User: The target is Protein L from Rhizobiaceae: MAQFKNLEHLVQAGAPAFDKDWMPGQKVPNAGIYRCRTCGDEIVVHKAAAIPQIHHEHTVLGPVVWKLLVFAQKHPSRP

The starting antibody Fv, with each chain (H: and L:) numbered sequentially, is: VH: EVQLVESGGGLVQPGGSLRLSCAASGFTVDDGWFHWVRKAPGKGLEWVARIDQSSGRTRYADSVKGRFTISADTSKNTAYLQMNSLRAEDTAVYYCSRYFYESNPLHNYWGQGTLVTVSS VL: DIQMTQSPSSLSASVGDRVTITCRASQDIYYMLAWYQEKPGKAPKLLIYSADLLESGVPSRFSGSRSGTDFTLTISSLQPEDFATYYCQQESSKGSTFGQGTKVEIK

Folding the sequences together gives this model.
Amino acid sequence: MAQFKNLEHLVQAGAPAFDKDWMPGQKVPNAGIYRCRTCGDEIVVHKAAAIPQIHHEHTVLGPVVWKLLVFAQKHPSRP
Amino acid sequence: EVQLVESGGGLVQPGGSLRLSCAASGFTVDDGWFHWVRKAPGKGLEWVARIDQSSGRTRYADSVKGRFTISADTSKNTAYLQMNSLRAEDTAVYYCSRYFYESNPLHNYWGQGTLVTVSS
Amino acid sequence: DIQMTQSPSSLSASVGDRVTITCRASQDIYYMLAWYQEKPGKAPKLLIYSADLLESGVPSRFSGSRSGTDFTLTISSLQPEDFATYYCQQESSKGSTFGQGTKVEIK
């Protein structure tokens, strides 16, 4: 599970982007940390980058499906 | 028609060897996993081994590691379990099971099992 | 190895009852868990995969859930064909483990 030190640097959000399923090979619109629904592994994916095709051996018990865990935000006042 | 058929079971003495086969037919997908699962008399299911058809990677239960070898021949759609140094506790019905994904969801098939009896 | 502690070992129930079976994993396996039904003389049948996904052709009265390392199979209204033995299975990069099984018998 992703770790953090200072909670004030994080905000809980309800955006639908966190609920979307992403398959290997799909390009994501949102940069961030993604978590595999089945195994709980976490990866960093850049904006417009594709979800990796294979990240480890999954086996029969669940599909490789990724969801946005942490949405990296661009601060609007910085260039 | 999709089908898995196990064969090669029988009676063998302790220390002996057997080779089980799992012939797959009617499948249109060539990747996925083969598993061997056994059920000893009066006991529950025990996972034995698995092979990933795409990578050839294998995994084994601790109880059979070093004695059993799983393999697959993709050209024959057949998985094998080579069982060496057999012990009385290996007596069981051995099931072959196959799993694969095709456009989601998961697909799972089982054979009817083959009996292995290890006794002197 | 990851241990799967399944409970109860057996239960008696009547047609129409809600039945709950639990498996506990000895370590975090996230959603890497399946449930199977076994009837005498027949091969096991997959019911639930990825902890809470229903296999095709399985009646909707079957459901699965996860709370941490605790996993539950629920049969919302037991039918005569549901008297069987049920197993959970974990699968990981290191291998797989079944629970001990739960026999569901008619009361």

All structures and binding effects discussed here are predicted rather than measured.

What do H:p.Arg50Tyr, L:p.Tyr30Arg and L:p.Leu33Lys do in the first round?

Expert: Computed binding goes down. In the starting design, H:Arg50 forms a salt bridge with target Glu57, L:Tyr30 lies across target Arg35 and Arg37 through Gly40, and L:Leu33 grazes target Leu61. The variant has no reliable pose, so the lost bridge and the new positive charge near target arginines are only possible causes. The start remains the running best.

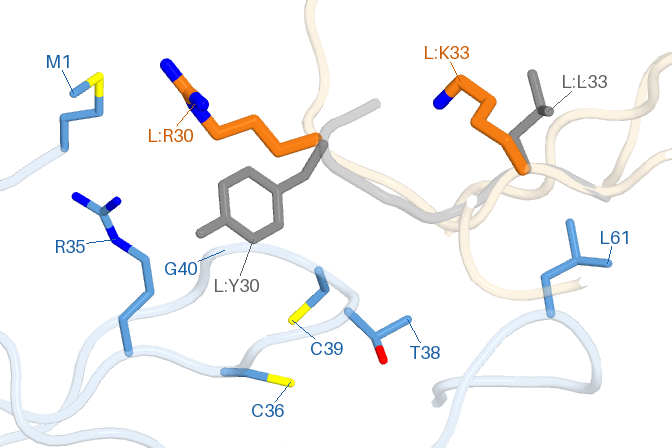
L:p.Tyr30Arg and L:p.Leu33Lys are overlaid on the earlier pose near target Arg35, Thr38 and Leu61, with old side chains gray, new ones orange and target residues blue. The close-ups each come from a single predicted structure, whose polar contacts are dashed; only those that persist from model to model count as bonds in the text.

User: What about H:p.Tyr101His, H:p.Leu106Pro and L:p.Ser50Pro?

Expert: Computed binding stays about level, so none is kept. H:Tyr101 and L:Ser50 give up hydrogen bonds to the target backbone at Gly62 and Leu61, and H:Pro106 lacks leucine's contact with target Val60. The pose shifts, bringing L:Pro50 against target Thr38 and H:Tyr99 against target Leu61, which may compensate.

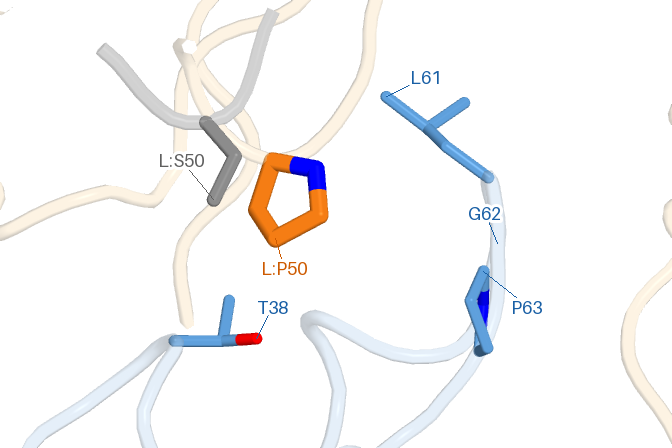
L:p.Ser50Pro is shown with target Thr38, Leu61, Gly62 and Pro63.

User: And H:p.Asn104His, L:p.Tyr49Arg, L:p.Ser50Asn and L:p.Glu91Thr?

Expert: This set underperforms in silico. The original light-chain residues meet one target loop at Pro63, Leu61 and Thr59, while H:Asn104 sits at the fringe. Changing them together may disrupt that fit, but the new pose is uncertain.

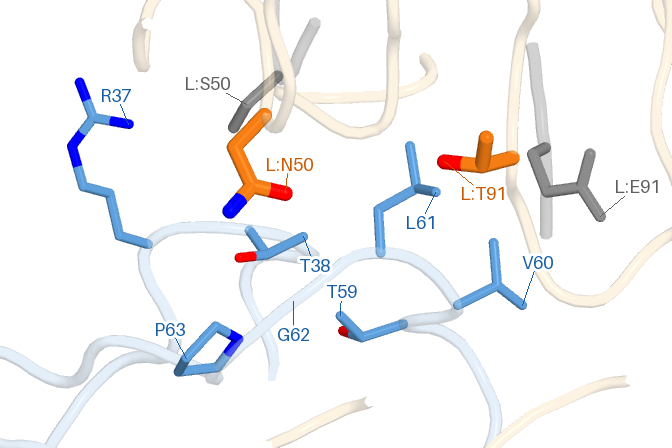
L:p.Ser50Asn and L:p.Glu91Thr appear beside target Thr59 through Pro63.

User: How do H:p.Asn104Met and L:p.Leu33Lys fare?

Expert: They take computed binding down. H:Asn104 only brushes target Met23 and Pro63, as L:Leu33 does target Leu61, and no dependable pose emerges. L:Leu33 typically points into the antibody's core, so lysine might disturb its loop, though neither edit is isolated.

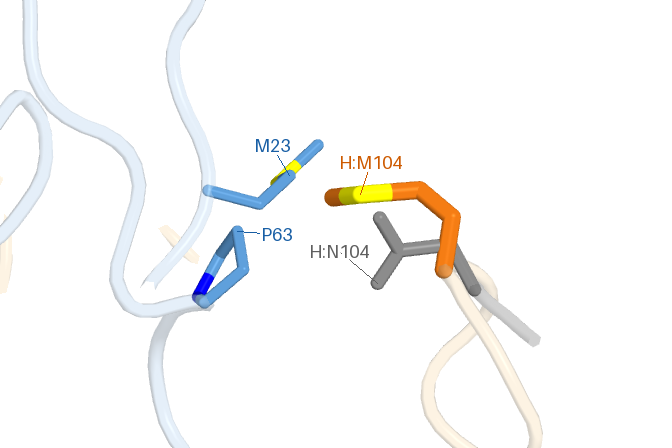
H:p.Asn104Met is overlaid on the earlier pose near target Met23 and Pro63.

User: What does L:p.Ser92Ile do alone?

Expert: It underperforms the running best in silico. The serine makes only marginal contact with target Thr59, and the variant cannot be placed reliably. A branched side chain may crowd this light-chain CDR3 position, but the contacts do not establish why.

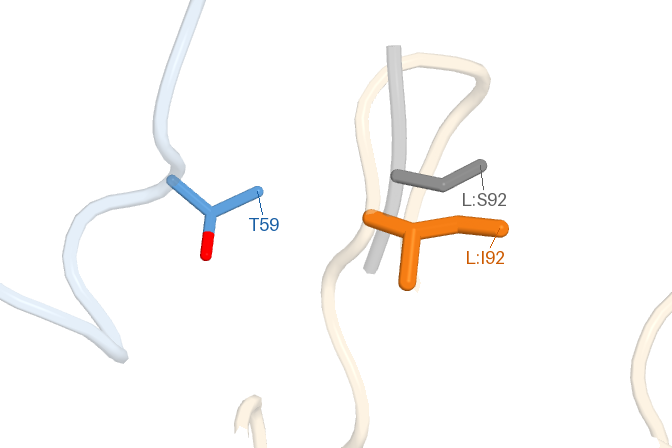
L:p.Ser92Ile is shown beside target Thr59.

User: What if H:p.Arg50Tyr and H:p.Tyr101His are paired?

Expert: Computed binding drops. The edits replace residues that bond to target Glu57 and Gly62, leaving no trustworthy pose. Both rounds containing H:p.Arg50Tyr lose ground, which suggests that its salt bridge matters without proving it.

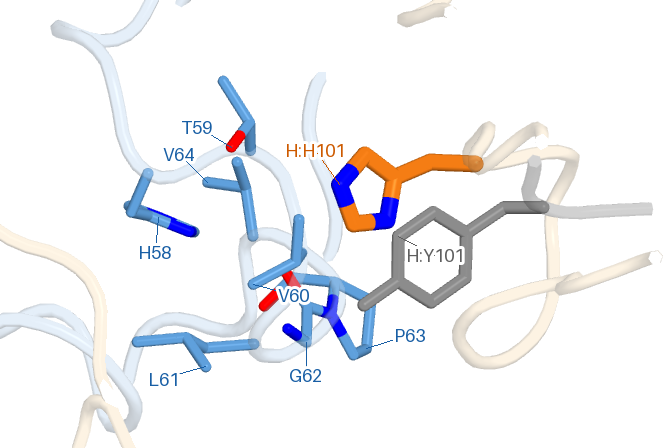
H:p.Tyr101His appears with target His58 through Val64.

User: How about H:p.Trp33Asp, H:p.Gln53Glu and L:p.Leu53Ile?

Expert: In silico, the trio underperforms. H:Trp33 originally covers target Thr59 and Val60, L:Leu53 meets target Arg37 and Pro63, and H:Gln53 has no stable contact. The new arrangement is unresolved, but a small, charged aspartate is plausibly a poor partner for the valine.

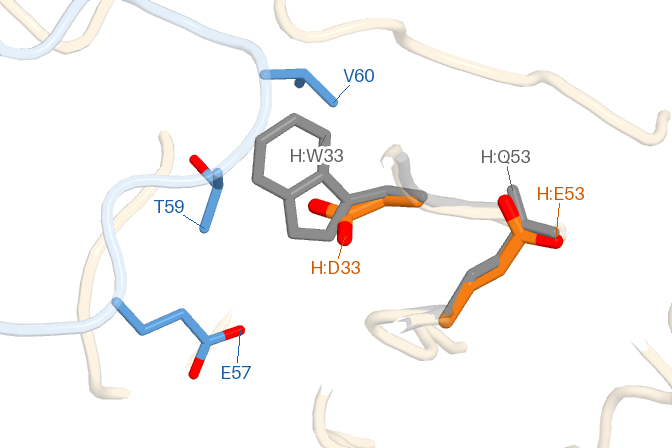
H:p.Trp33Asp and H:p.Gln53Glu are overlaid on the earlier pose near target Glu57, Thr59 and Val60.

User: What comes of L:p.Tyr30Ile with L:p.Met32Ile?

Expert: Computed binding falls, and the start is still the running best. Both original residues rest on target Thr38 and Cys39. Branched isoleucines may not reproduce the fit of a flat ring and a flexible chain, although no convincing pose shows this.

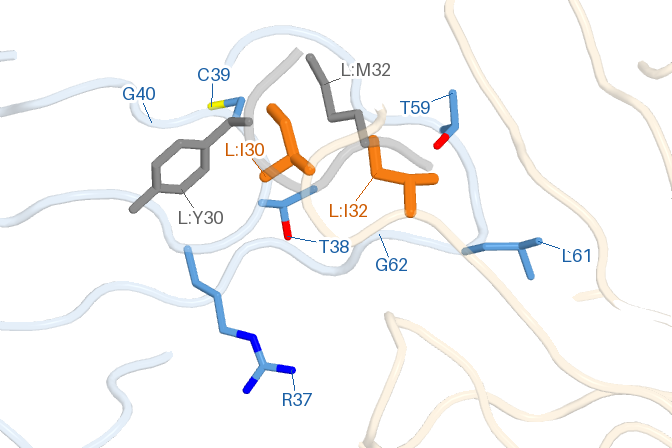
L:p.Tyr30Ile and L:p.Met32Ile appear with target Arg37 through Gly40.

User: And L:p.Glu91Asp by itself?

Expert: Computed binding goes up sharply, making this the running best. Glutamate simply rests against target Thr59 and Leu61. Aspartate keeps those contacts and adds hydrogen bonds to target Thr59 and the backbone of Val60. The charge is unchanged, so the likely advantage is geometry: one methylene less places the carboxylate where this loop can donate hydrogen bonds. Nearby, L:Met32 reaches target Thr59 and L:Gln89 reaches target Leu61, while H:Trp33 and H:Leu106 lose some packing.

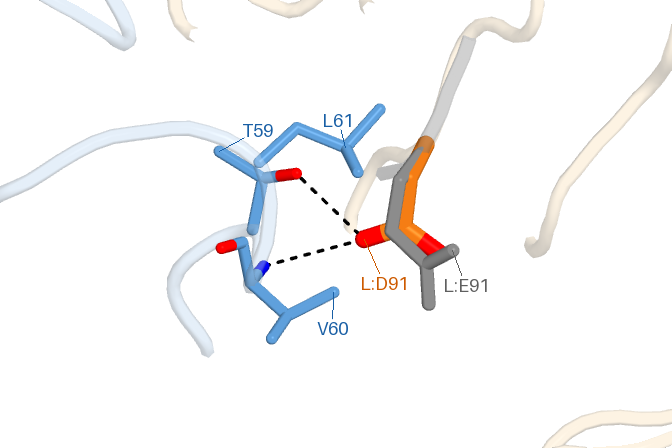
L:p.Glu91Asp is shown with target Thr59, Val60 and Leu61.

User: On that background, what do H:p.Trp33His, H:p.Asn104Arg, L:p.Asp28Trp and L:p.Tyr31Phe do?

Expert: They outperform the running best in silico, and all carry forward. L:Trp28 reaches target Met1, where aspartate had no lasting contact. L:Phe31 keeps the backbone hydrogen bond to target Thr38 and adds packing against Arg37. H:His33 still meets target Val60, and H:Arg104 stays peripheral. L:Ser50 gains a hydrogen bond to target Arg37, while L:Asp91 loses its bond to target Val60. Added aromatic packing may help, but the credit cannot be divided.

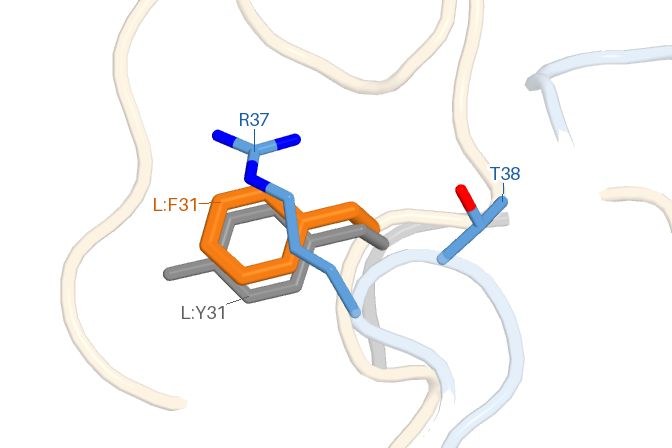
L:p.Tyr31Phe appears beside target Arg37 and Thr38.

User: What about H:p.Arg57Leu, H:p.Tyr101Pro and L:p.Ser93Val?

Expert: Computed binding goes down steeply. H:Arg57 and L:Ser93 both contact target Glu57, while H:Tyr101 hydrogen-bonds to the target backbone at Val60 and Gly62. Proline has no donor and constrains the loop, a possible cause, but the variant lacks a credible pose.

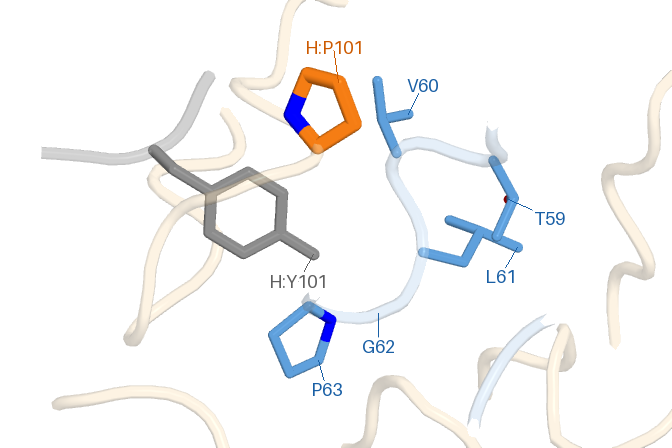
H:p.Tyr101Pro is overlaid on the earlier pose near target Thr59 through Pro63.

User: How does L:p.Asp91Tyr compare?

Expert: It underperforms by a wide margin in silico. In a shifted pose, tyrosine packs broadly and bonds to the target backbone at Leu61 and Pro63. However, the hydrogen bonds to target Thr59 disappear, as do the salt bridges from H:Arg50 and H:Arg59 to target Glu57. The large ring apparently gains local contacts at the expense of the wider interface.

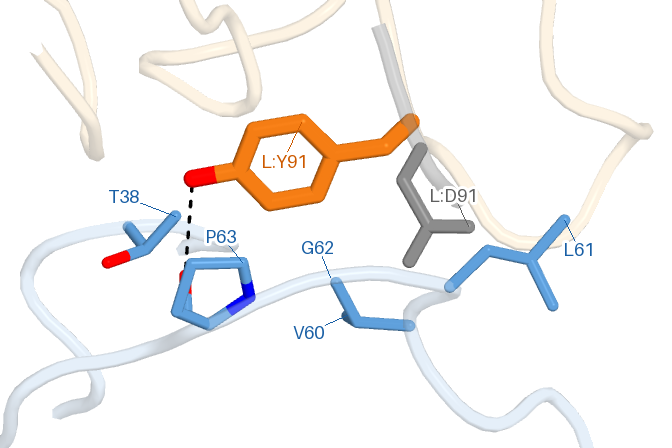
L:p.Asp91Tyr appears near target Thr38 and Val60 through Pro63, with the old binder overlaid on the new pose.

User: And H:p.His35Tyr with L:p.Tyr30Phe?

Expert: Computed binding goes up, and both join the running best. H:Tyr35 packs against target Val60, which histidine only skimmed. L:Phe30 retains target Cys39 and Gly40 and adds Met1 and Arg35. L:Asp91 also recovers its hydrogen bond to target Val60. Better seating of either ring could account for the gain.

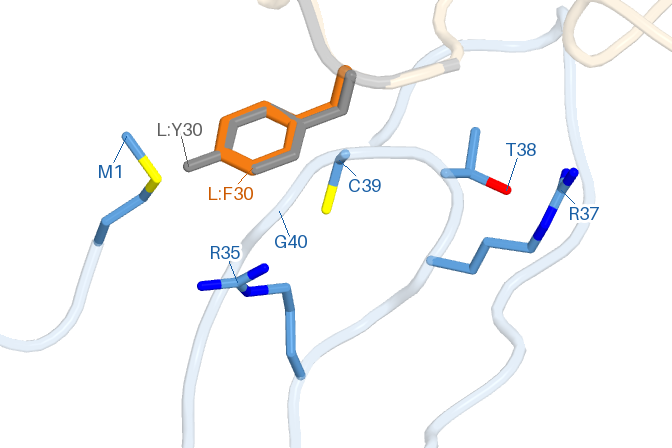
L:p.Tyr30Phe is shown with target Met1, Arg35, Cys39 and Gly40.

User: What happens with L:p.Met32Lys and L:p.Glu55Gln?

Expert: Computed binding is essentially unchanged, so the running best stands. Lysine touches target Thr38, Cys39 and Thr59 as methionine does, probably through its similarly long, flexible chain. Neither L:Glu55 nor L:Gln55 steadily engages the target.

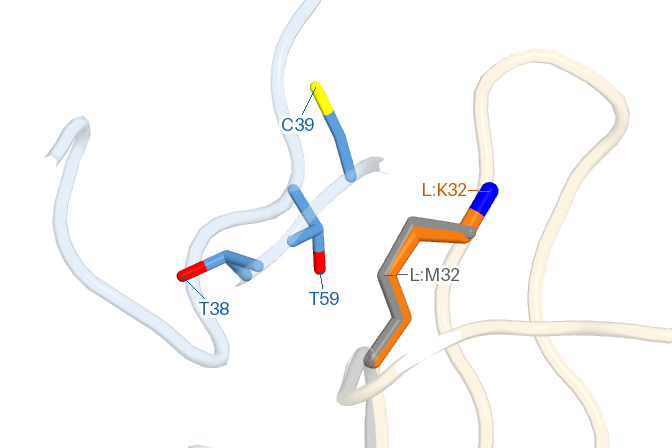
L:p.Met32Lys appears with target Thr38, Cys39 and Thr59.

User: What if L:p.Met32Lys comes with H:p.Gln53Leu and H:p.Pro105Lys?

Expert: That combination outperforms in silico and becomes the running best. L:Lys32 again keeps methionine's partners, and neither heavy-chain position contacts the target consistently before or after. L:Phe31 loses packing against target Thr38, and L:Asp91 its bond to target Val60, so the contacts do not explain the gain.

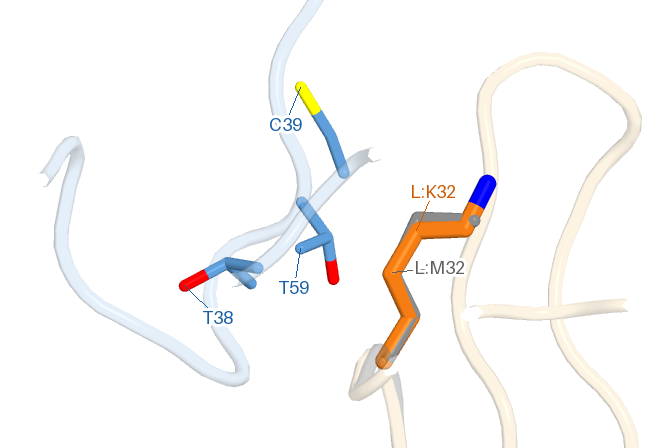
L:p.Met32Lys is shown among target Thr38, Cys39 and Thr59.

User: How do H:p.Arg104Asp, L:p.Asp91Phe and L:p.Ser93Gly fare?

Expert: They send computed binding far down. H:Arg104 rests on target Met23 and L:Ser93 on target Glu57 before the edits; afterwards the pose is indeterminate. Phenylalanine cannot make aspartate's side-chain hydrogen bond to target Thr59, echoing the tyrosine round, though the other edits may contribute.

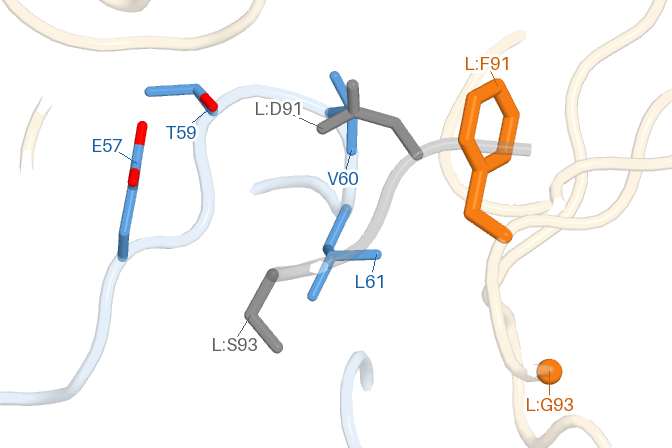
L:p.Asp91Phe and L:p.Ser93Gly appear with target Glu57, Thr59, Val60 and Leu61.

User: What about H:p.Tyr99Trp, H:p.Tyr101Ile, L:p.Phe30Leu and L:p.Ser93Arg?

Expert: The set underperforms heavily in silico. It enlarges a ring facing target Val60, removes rings lying on target Gly62 and Gly40, and adds bulk beside target Glu57. Any of these could spoil the fit, and there is no reliable pose to distinguish them.

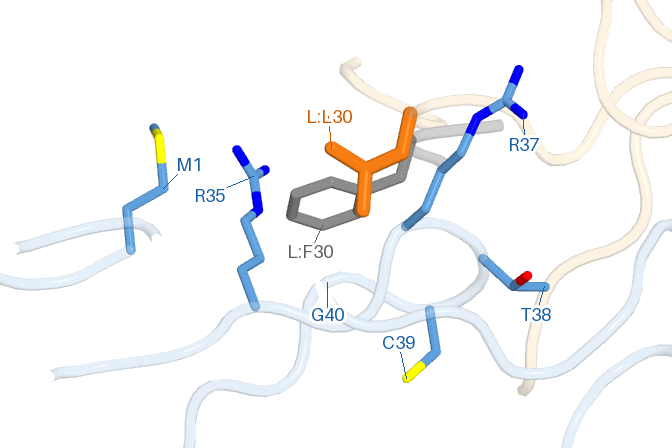
L:p.Phe30Leu is shown near target Met1, Arg35, Cys39 and Gly40.

User: And L:p.Ser50Thr alone?

Expert: Computed binding goes down sharply. Threonine keeps the backbone bond with target Leu61, adds another hydrogen bond there and touches Gly62, but loses serine's bond to target Arg37. H:Tyr101, L:Phe30 and L:Leu53 also lose packing against target Val60, Met1 and Pro63, respectively. The extra methyl group may nudge neighboring contacts apart.

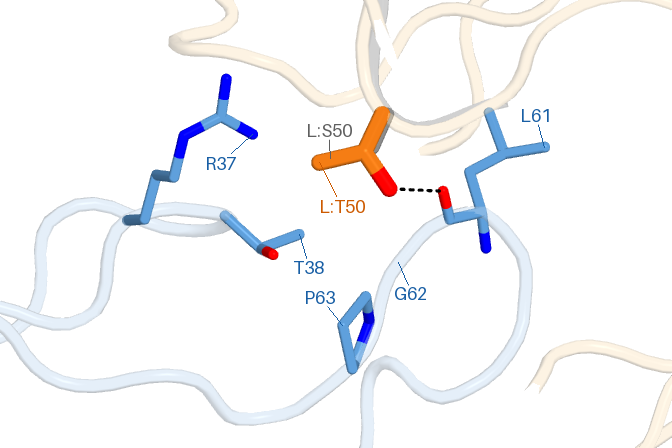
L:p.Ser50Thr appears with target Arg37, Leu61, Gly62 and Pro63.

User: Which design is best overall?

Expert: The one from round fifteen, which far outperforms the start in silico: VH: EVQLVESGGGLVQPGGSLRLSCAASGFTVDDGHFYWVRKAPGKGLEWVARIDLSSGRTRYADSVKGRFTISADTSKNTAYLQMNSLRAEDTAVYYCSRYFYESRKLHNYWGQGTLVTVSS VL: DIQMTQSPSSLSASVGDRVTITCRASQWIFFKLAWYQEKPGKAPKLLIYSADLLESGVPSRFSGSRSGTDFTLTISSLQPEDFATYYCQQDSSKGSTFGQGTKVEIK

It carries H:p.Trp33His, H:p.His35Tyr, H:p.Gln53Leu, H:p.Asn104Arg, H:p.Pro105Lys, L:p.Asp28Trp, L:p.Tyr30Phe, L:p.Tyr31Phe, L:p.Met32Lys and L:p.Glu91Asp.

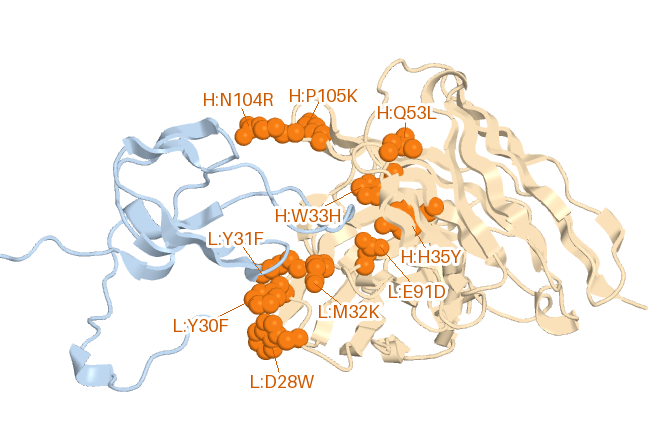
The final complex shows the target in pale blue, the binder in pale orange and side chains that differ from the start as orange spheres.

User: What does this target want from a binder?

Expert: The predictions favor a close fit around the target loop from Glu57 to Pro63. The clearest preference is for short, hydrogen-bonding L:Asp91 at target Thr59. Around it, H:Arg50 and H:Arg59 supply positive charge for target Glu57, the rings of H:His33, H:Tyr35 and H:Tyr99 meet target Val60, and H:Tyr101 and small L:Ser50 bond to the loop's backbone.

Along target Arg35 to Gly40, they favor aromatic L:Phe30 and L:Phe31, a flexible chain such as L:Met32 or L:Lys32, and acidic L:Asp52 opposite target Arg37. These preferences rest on modelled contacts and combined edits.

Single edits argue against tyrosine in place of L:Asp91, threonine in place of L:Ser50 and isoleucine in place of L:Ser92. Combined edits warn more tentatively against replacing H:Arg50, charging L:Leu33 or removing the ring of L:Phe30. Extra local contacts are not expected to help when they displace the surrounding interface.